# Nanobody recognition of a PqqD family protein

The target is a PqqD family protein from Halieaceae.

Target sequence: MDLDQLISLSPKVISQEIAGETVILDLQSECYFGLDAVGSRIWQLIREDASLRTIRDTLLEEYEVEEAQLLSDLEALLADARQRGLITLHRAPHTTDQTHN

Starting nanobody, numbered sequentially along its chain: EVQLVESGGGLVQPGGSLRLSCAASGRDFSSYNMGWFRQAPGKGRELVASIEAYSGNTYYPDSVEGRFTISRDNAKRMVYLQMNSLRAEDTAVYYCAARRGLGLFNSEYYWGQGTQVTVSS

In silico complex, binder last:
């Protein structure tokens, strides 16, 4: 897992947080999805443009979980969300070698 | 891929107590939200207790709050439901259910086979 990857939400997804959980509607498929409290926290961090590294660090601070277990669970969540078209993963633009030609 | 097997159901008098057990198999048990659902004849399944992975937070609907207690033992891969002050309306098949705690949920529960609880004088 590349911890410096960025996560973008699909523009066809809307979401609302209710009582610490998140309801997600994919407008393209008209399917609903849910996230519990921990998943909702991750969704909020994604909305705030957090990197995977920031998400990992934040969750390790906020919850009593081992890093290896967290990374495994996070990878599974992101893979599922990507497969369903709710997110995309991408690498930040390369900023250390800016050549226009 | 978790398999769940419930036990501990039976016949009990009103006001009595019963403890249900759920044995889980498969890996990553500690990462699953666990719950107990029940289904009375002619009705849909309803959640009666849940316990979150990671946080350990529990939830109970008003109909059972104060009477039912969910707990888990990650080392033994067990989930329990202590049911006290049982009433006739608690009569149902009780199901253990699991879903990844860090996951999208839209109908992807793993279910046990169910165990019958009958509250009757």
């Amino acid at each position: 897992m590349d911890l410096d990857q960025l996560i973008s939400l699909s523009p066809k997804v809307i979401s609302q947080e209710i009582a610490g959980e998140t309801v997600i509607l994919d407008l393209q498929s008209e399917c609903y999805f849910g996230l519990d409290a921990v998943g909702s926290r991750i969704w909020q961090l994604i909305r705030e443009d957090a990197s995977l590294r920031t998400i990992r660090d934040t969750l390790l601070e906020e919850y009593e979980v081992e890093e290896a277990q967290l990374l495994s669970d996070l990878e599974a969540l992101l893979a599922d969300a990507r497969q369903r078209g709710l997110i995309t993963l991408h690498r930040a633009p390369h900023t250390t070698d800016q050549t226009h030609n | 891929e978790v398999q769940l097997v419930e036990s501990g159901g039976g016949l009990v008098q009103p006001g009595g107590s019963l403890r249900l057990s759920c044995a889980a198999s498969g890996r990553d048990f500690s990462s699953y939200n666990m719950g107990w659902f029940r289904q009375a004849p002619g009705k849909g399944r309803e959640l009666v207790a849940s316990i979150e992975a990671y946080s350990g937070n529990t939830y109970y609907p008003d109909s059972v709050e104060g009477r039912f207690t969910i707990s888990r033992d990650n080392a033994k891969r067990m989930v329990y439901l202590q049911m006290n002050s049982l009433r006739a309306e608690d009569t149902a098949v009780y199901y253990c259910a699991a879903r990844r705690g860090l996951g999208l949920f839209n109908s992807e529960y793993y279910w046990g086979q169910g165990t019958q609880v009958t509250v009757s004088s």

All structures and outcomes described here were computed, and none was measured.

## 1. R100D/F105E

With R100D/F105E, the modelled interface deteriorated relative to the starting design, which remained the reference. In CDR3, R100 had formed a salt bridge with target D73, while F105 lay against target G34, L35 and D36 and shared a backbone hydrogen bond with G34. The variant could not be placed reliably. Both new carboxylates may have been repelled by target aspartates, but their effects could not be separated.

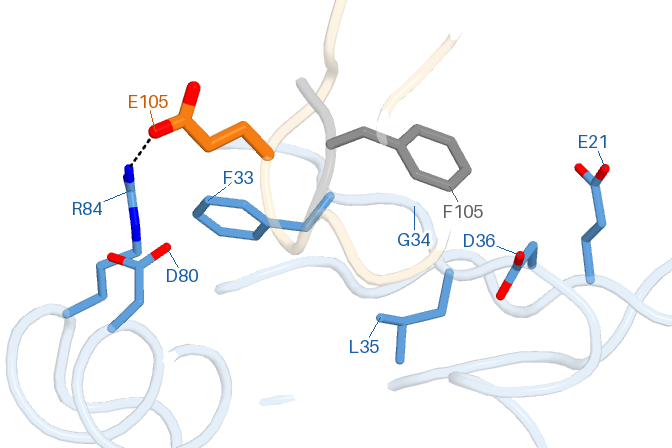
F105E near target G34, L35 and D36, with the old side chain in gray, the new one in orange and target residues in blue. In every panel, a dashed line is a polar contact in that particular model; a bond that most other predictions lack is treated as absent in the text.

## 2. F105M

F105M left the modelled interface about level and was not kept. Methionine preserved the backbone hydrogen bond to target G34 and the packing along G34, L35 and D36, while binder D28 gained a hydrogen bond to target Q69. A flexible nonpolar chain apparently served as well as the ring.

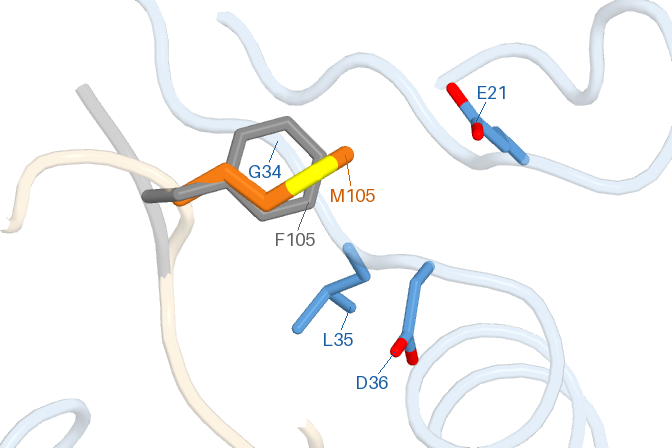
F105M beside target E21, G34, L35 and D36.

## 3. Y54K

The modelled interface neither improved nor deteriorated appreciably with Y54K, and the reference stood. This CDR2 tyrosine had nestled among target V38, Y63, V65 and L70 and hydrogen-bonded to D73. Lysine made no persistent contact, and the nanobody bound in another pose. The contacts did not explain the tie, which said little about lysine's fit in the original site.

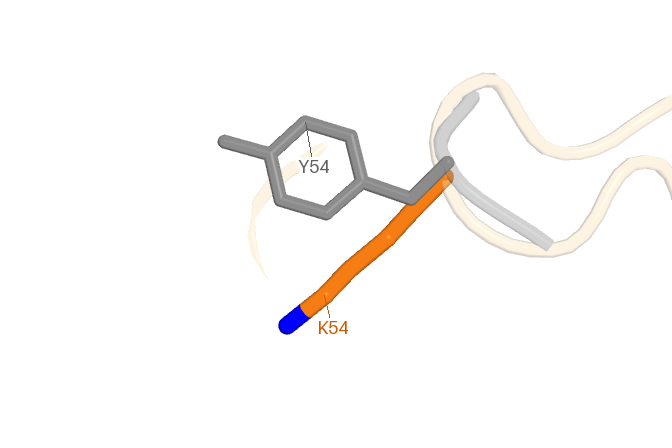
Y54K, with the old binder laid onto the new pose and no target residue near enough to draw.

## 4. R100F

R100F improved the modelled interface and became the reference. The salt bridge to target D73 gave way to a ring resting against D73 and A76 on a target helix. Binder D28 gained a hydrogen bond to target Q69, and F105 lost its packing against target D36. Exposed salt bridges compete with water, so covering the helix surface may have been worth more than pairing charges.

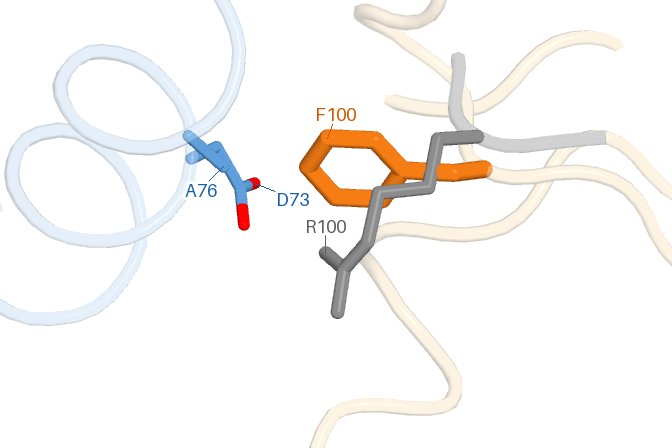
R100F beside target D73 and A76.

## 5. S31N/Y54F

S31N/Y54F made the modelled interface worse and was discarded. In CDR1, S31 had hydrogen-bonded to target Q69 and D73, and Y54 had also bonded to D73. The variant had no dependable pose. Lengthening one side chain and removing the other's hydroxyl may have disrupted this polar network, though neither mutation could be blamed individually.

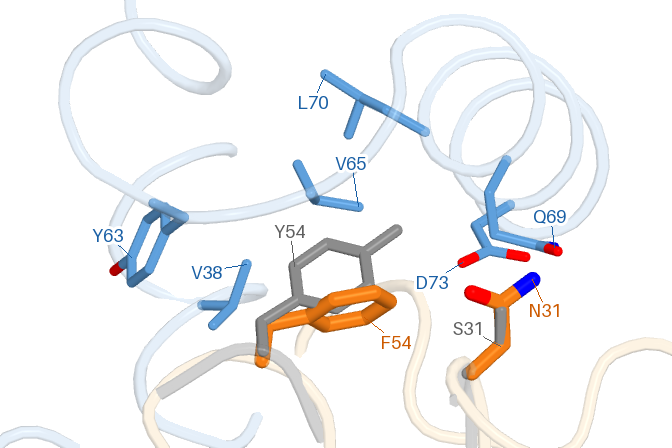
S31N/Y54F laid onto the earlier pose, near target V38, Y63, V65, Q69, L70 and D73.

## 6. F105M

Repeated on the R100F reference, F105M again left the modelled interface essentially unchanged and was not adopted. This time methionine only grazed target G34, giving up phenylalanine's backbone hydrogen bond and its packing against G34 and L35. The contacts did not account for this tolerance.

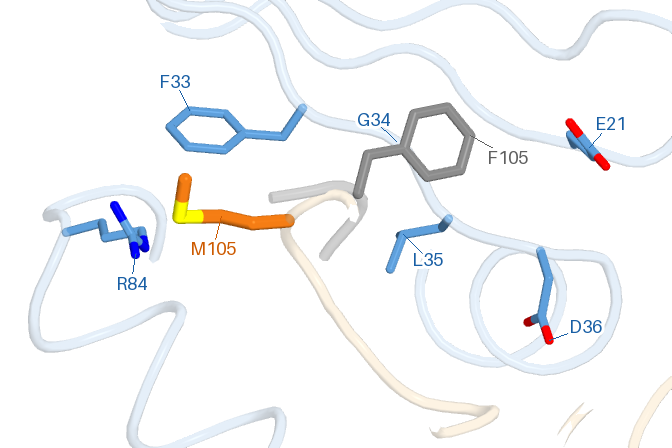
F105M near target F33, G34, L35 and D36.

## 7. L104I

The modelled interface deteriorated with L104I, so leucine stayed. This CDR3 residue had rested against F33 and L35 of the target strand. Isoleucine leaned against target D80 instead, while binder F105 picked up contact with F33. The two isomers are similarly hydrophobic, which suggested that branching next to the backbone gave the less suitable shape.

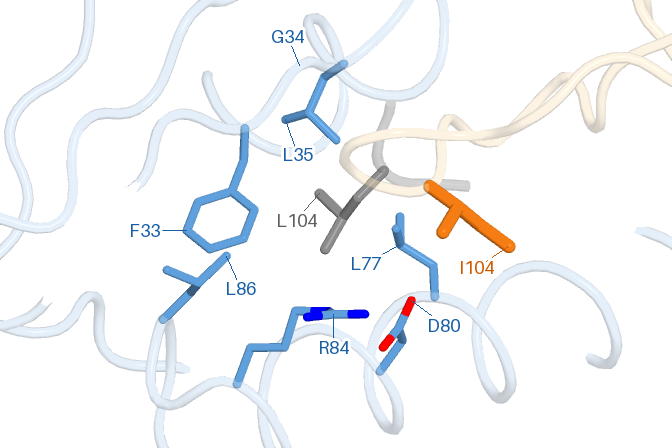
L104I among target F33, L35, L77, D80, R84 and L86.

## 8. L102Y

L102Y caused a large deterioration of the modelled interface and was rejected. In CDR3, L102 had fitted between two target helices, touching V38 and I42 on one and D73 and L77 on the other. No reliable placement emerged with tyrosine, whose long, rigid side chain was probably too much for this mostly nonpolar recess.

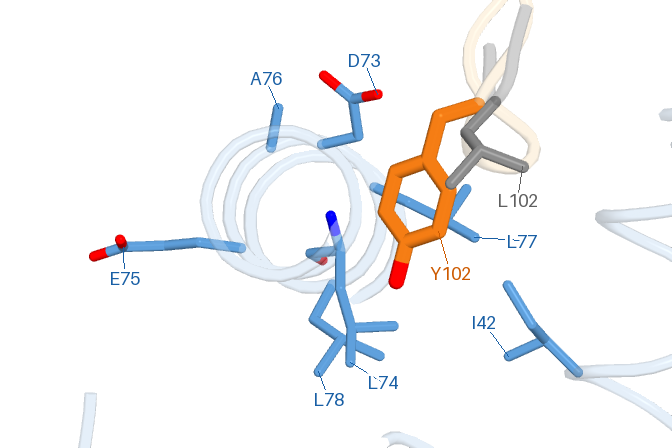
L102Y laid onto the earlier pose, near target I42, D73, L74 and L77.

## 9. G101K

With G101K the modelled interface deteriorated sharply, and the reference was retained. The CDR3 glycine had only brushed target D36. Lysine might in principle have paired with that aspartate, but the complex became uncertain. A long, charged chain may have been hard to accommodate so near the target's nonpolar V38.

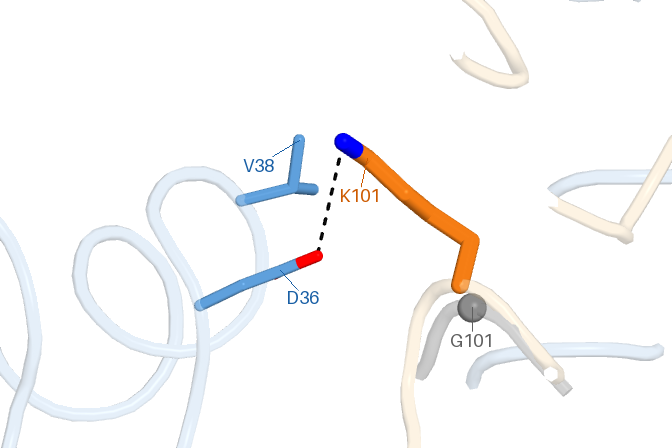
G101K near target D36 and V38.

## 10. S55G/N106P

S55G/N106P greatly improved the modelled interface, and both mutations entered the reference. In CDR2, S55 had lain against target Y63, whereas glycine just reached E64. In CDR3, proline kept asparagine's faint contacts with target Y32 and R84 but not F33.

The gains appeared in their neighbors. Binder Y54 formed a backbone hydrogen bond with target E64, and F105 regained target D36, although L104 lost target F33. Glycine may have let CDR2 turn toward the target loop, and proline may have stiffened CDR3, but neither mutation was tested alone.

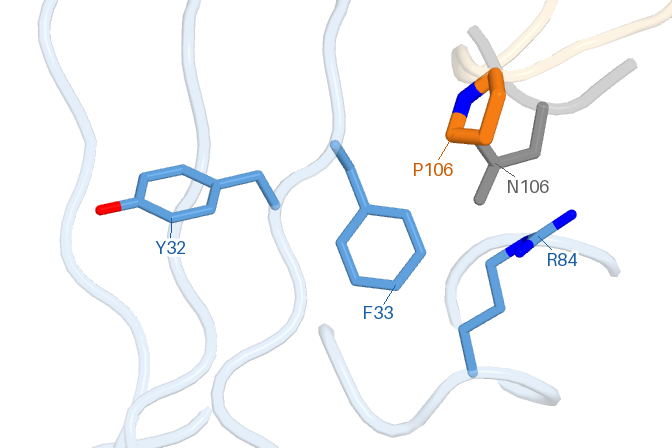
N106P near target Y32, F33 and R84.

## 11. R99I/F105S

The modelled interface was much poorer with R99I/F105S, and the pair was dropped. R99 in CDR3 had lightly touched target D36, and F105 had covered target G34 through D36. The variant's position was unresolved. Losing a positive charge near the aspartate, losing nonpolar bulk along the strand, or both could have been responsible.

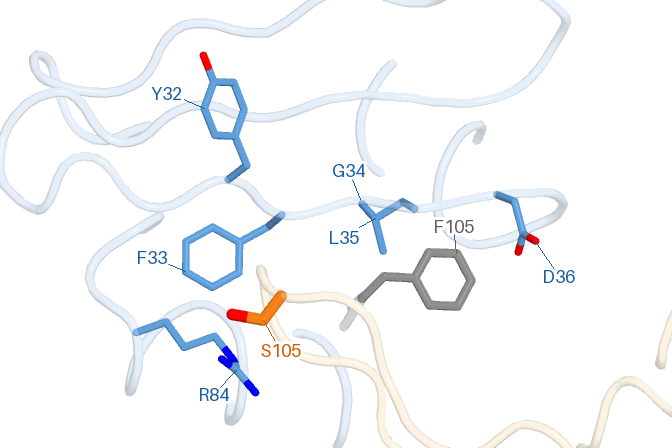
F105S laid onto the earlier pose, near target G34, L35 and D36.

## 12. E52L/G103F

E52L/G103F also led to a steep deterioration of the modelled interface and was set aside. Both original residues had made only marginal contact, E52 of CDR2 with target A37 and G103 of CDR3 with target G34 and L35. No trustworthy pose was found. A ring in place of glycine could have crowded the strand, but E52L may have contributed too.

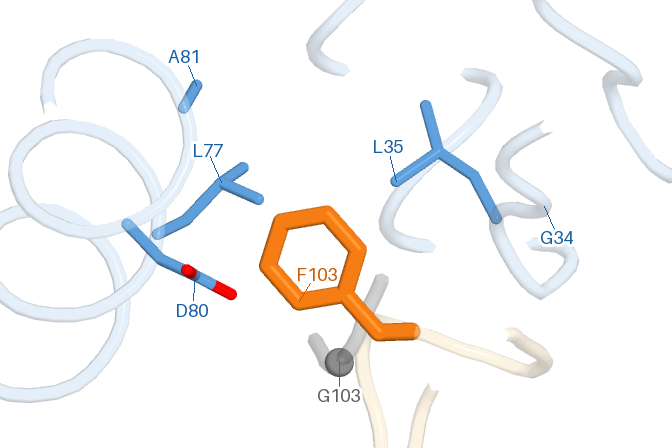
G103F near target G34, L35, L77, D80 and A81.

## 13. Y54H

Y54H worsened the modelled interface and was not retained. The nanobody shifted pose, and histidine held no lasting contact, forfeiting tyrosine's packing and its hydrogen bonds to target E64 and D73. The smaller, more polar ring perhaps could not span the distance from the nonpolar patch to D73.

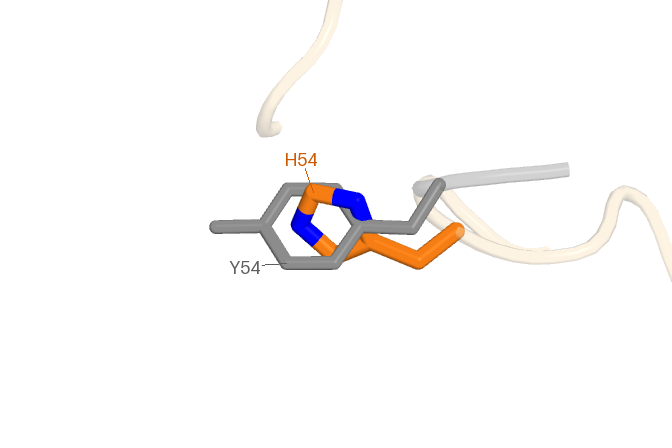
Y54H, with the old binder laid onto the new pose and no target residue within drawing range.

## 14. Y54F

On its own, Y54F made the modelled interface deteriorate markedly, and tyrosine remained. Phenylalanine still touched target V38, Y63, V65 and D73, but the hydrogen bonds to D73 and E64 disappeared, along with the L70 contact. Binder F100 also lost target A76. Since only a hydroxyl had been removed, that group appeared to hold the ring and its backbone in register in this pose.

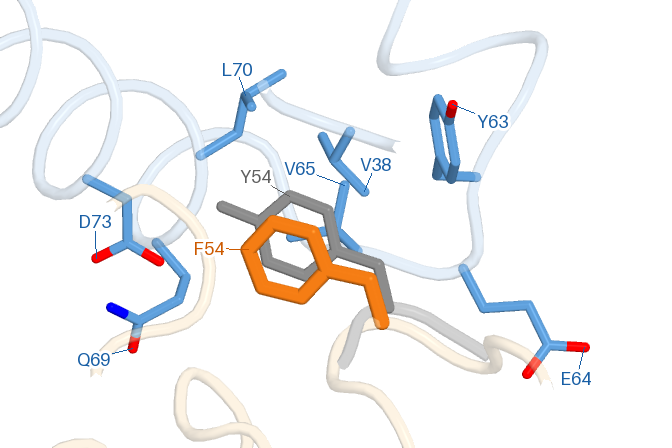
Y54F among target V38, Y63, E64, V65, L70 and D73.

## 15. Y54N/F100W

A large deterioration of the modelled interface followed Y54N/F100W, which was discarded. The pose changed, and neither new residue engaged the target consistently. Asparagine may have been too short to replace tyrosine, and tryptophan too broad for phenylalanine's place against target D73 and A76. Their separate effects were unknown.

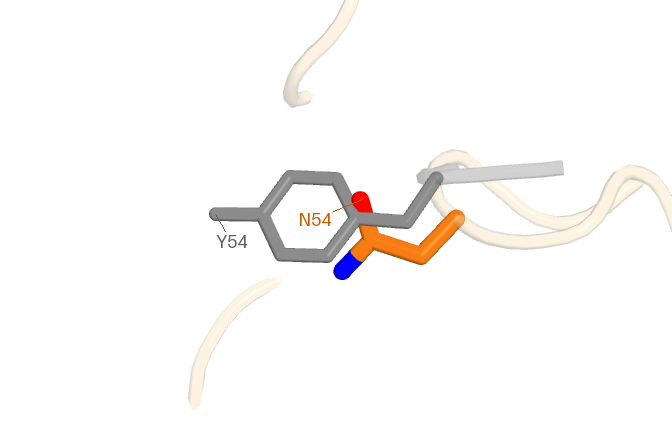
Y54N, with the old binder laid onto the new pose and no target residue close enough to show.

## 16. L102D

The modelled interface deteriorated with L102D, leaving the reference as it was. Leucine's contacts with target V38, I42, D73 and L77 were replaced by a glancing one with D36 in a different pose. Burying a carboxylate beside D73 would probably be costly. Together with step 8, this suggested a recess selective for both size and nonpolar character.

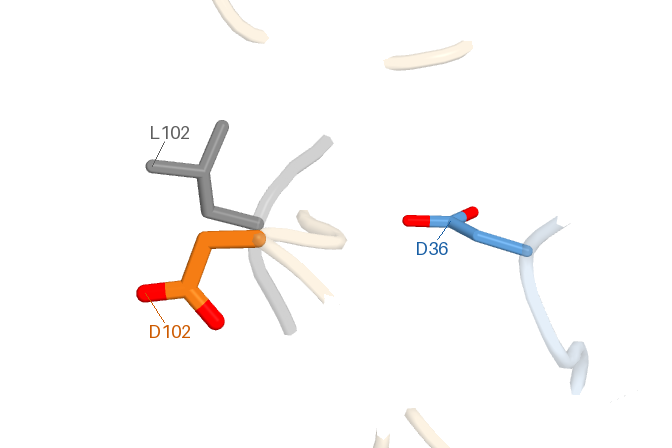
L102D near target D36, with the old binder laid onto the new pose.

## 17. S31K

S31K left the modelled interface far worse and was rejected. Serine had hydrogen-bonded to target Q69 and D73, but with lysine the binder could not be positioned with any certainty. Although its charge complemented D73, lysine probably reached too far for a site suited to a short hydroxyl side chain.

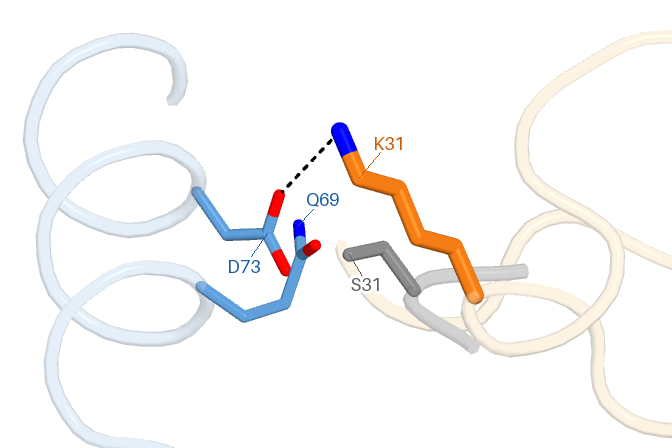
S31K beside target Q69 and D73.

## 18. P106Y

With P106Y the modelled interface deteriorated severely, so proline was kept. Proline had scarcely touched target Y32 and R84. Tyrosine contacted target F33, L35, L77, A81, R84 and L86 and hydrogen-bonded to D80 and the backbone of A81, but in a different pose. It occupied much of the surface used by binder L104, so its extensive contacts may have come at the expense of the original arrangement.

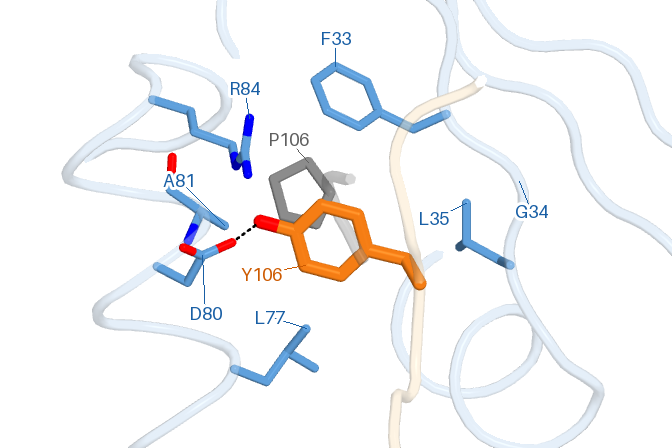
P106Y near target F33, L35, L77, D80, A81 and R84, with the old binder laid onto the new pose.

## 19. G101V

G101V improved the modelled interface and was carried forward. Glycine had merely skimmed target D36 and G39, whereas valine sat against V38. Binder L104 gained contact with target F33 and R84 while losing L77. Unlike the lysine of step 9, a compact nonpolar side chain seemed to suit this space, and it may also have steadied the loop.

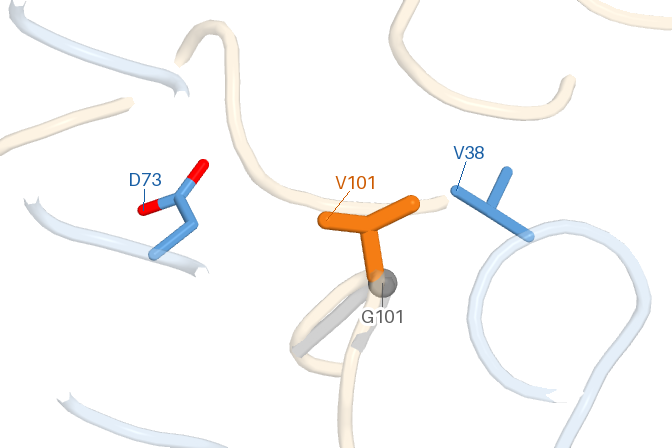
G101V beside target V38 and D73.

## The resulting design

The best design carried S55G/R100F/G101V/N106P. Its modelled interface was greatly improved over the start and was predicted with confidence.

Final sequence: EVQLVESGGGLVQPGGSLRLSCAASGRDFSSYNMGWFRQAPGKGRELVASIEAYGGNTYYPDSVEGRFTISRDNAKRMVYLQMNSLRAEDTAVYYCAARFVLGLFPSEYYWGQGTQVTVSS

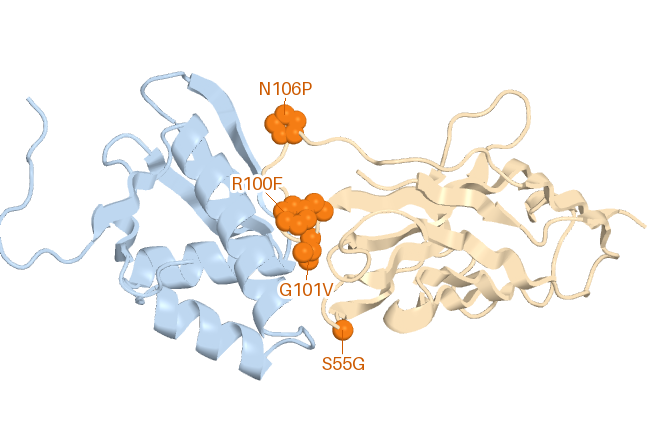
The whole final complex, with the target in pale blue, the binder in pale orange and side chains that differ from the start as orange spheres.

## What this target wants from a binder

The predictions favored a shape-matched, nonpolar CDR3. Binder position 102 suited leucine between target V38, I42, D73 and L77, and position 104 suited leucine against target F33, L35, D80, R84 and L86. Phenylalanine at 100 covered target D73 and A76, and valine at 101 met target V38. Position 105 accepted phenylalanine or methionine, with phenylalanine lying along the target strand and bonding to the backbone of G34.

The favored polar contacts were closely fitted. Binder S31 and Y54 both hydrogen-bonded to target D73, and tyrosine also supplied nonpolar packing and a backbone bond to target E64. Binder D28 and S31 engaged target Q69, while binder N33 and R99 met target D36 through a hydrogen bond and a salt bridge, respectively. Glycine at binder position 55 and proline at 106 were favored as a pair, possibly for their effects on loop shape.

The predictions argued against lysine at binder positions 31 and 101, tyrosine or aspartate at 102, isoleucine at 104, tyrosine at 106, and phenylalanine or histidine at 54. Neither an opposite charge nor additional contacts guaranteed an improvement, and the favored mutations were those that added packing or backbone pairing within the existing pose.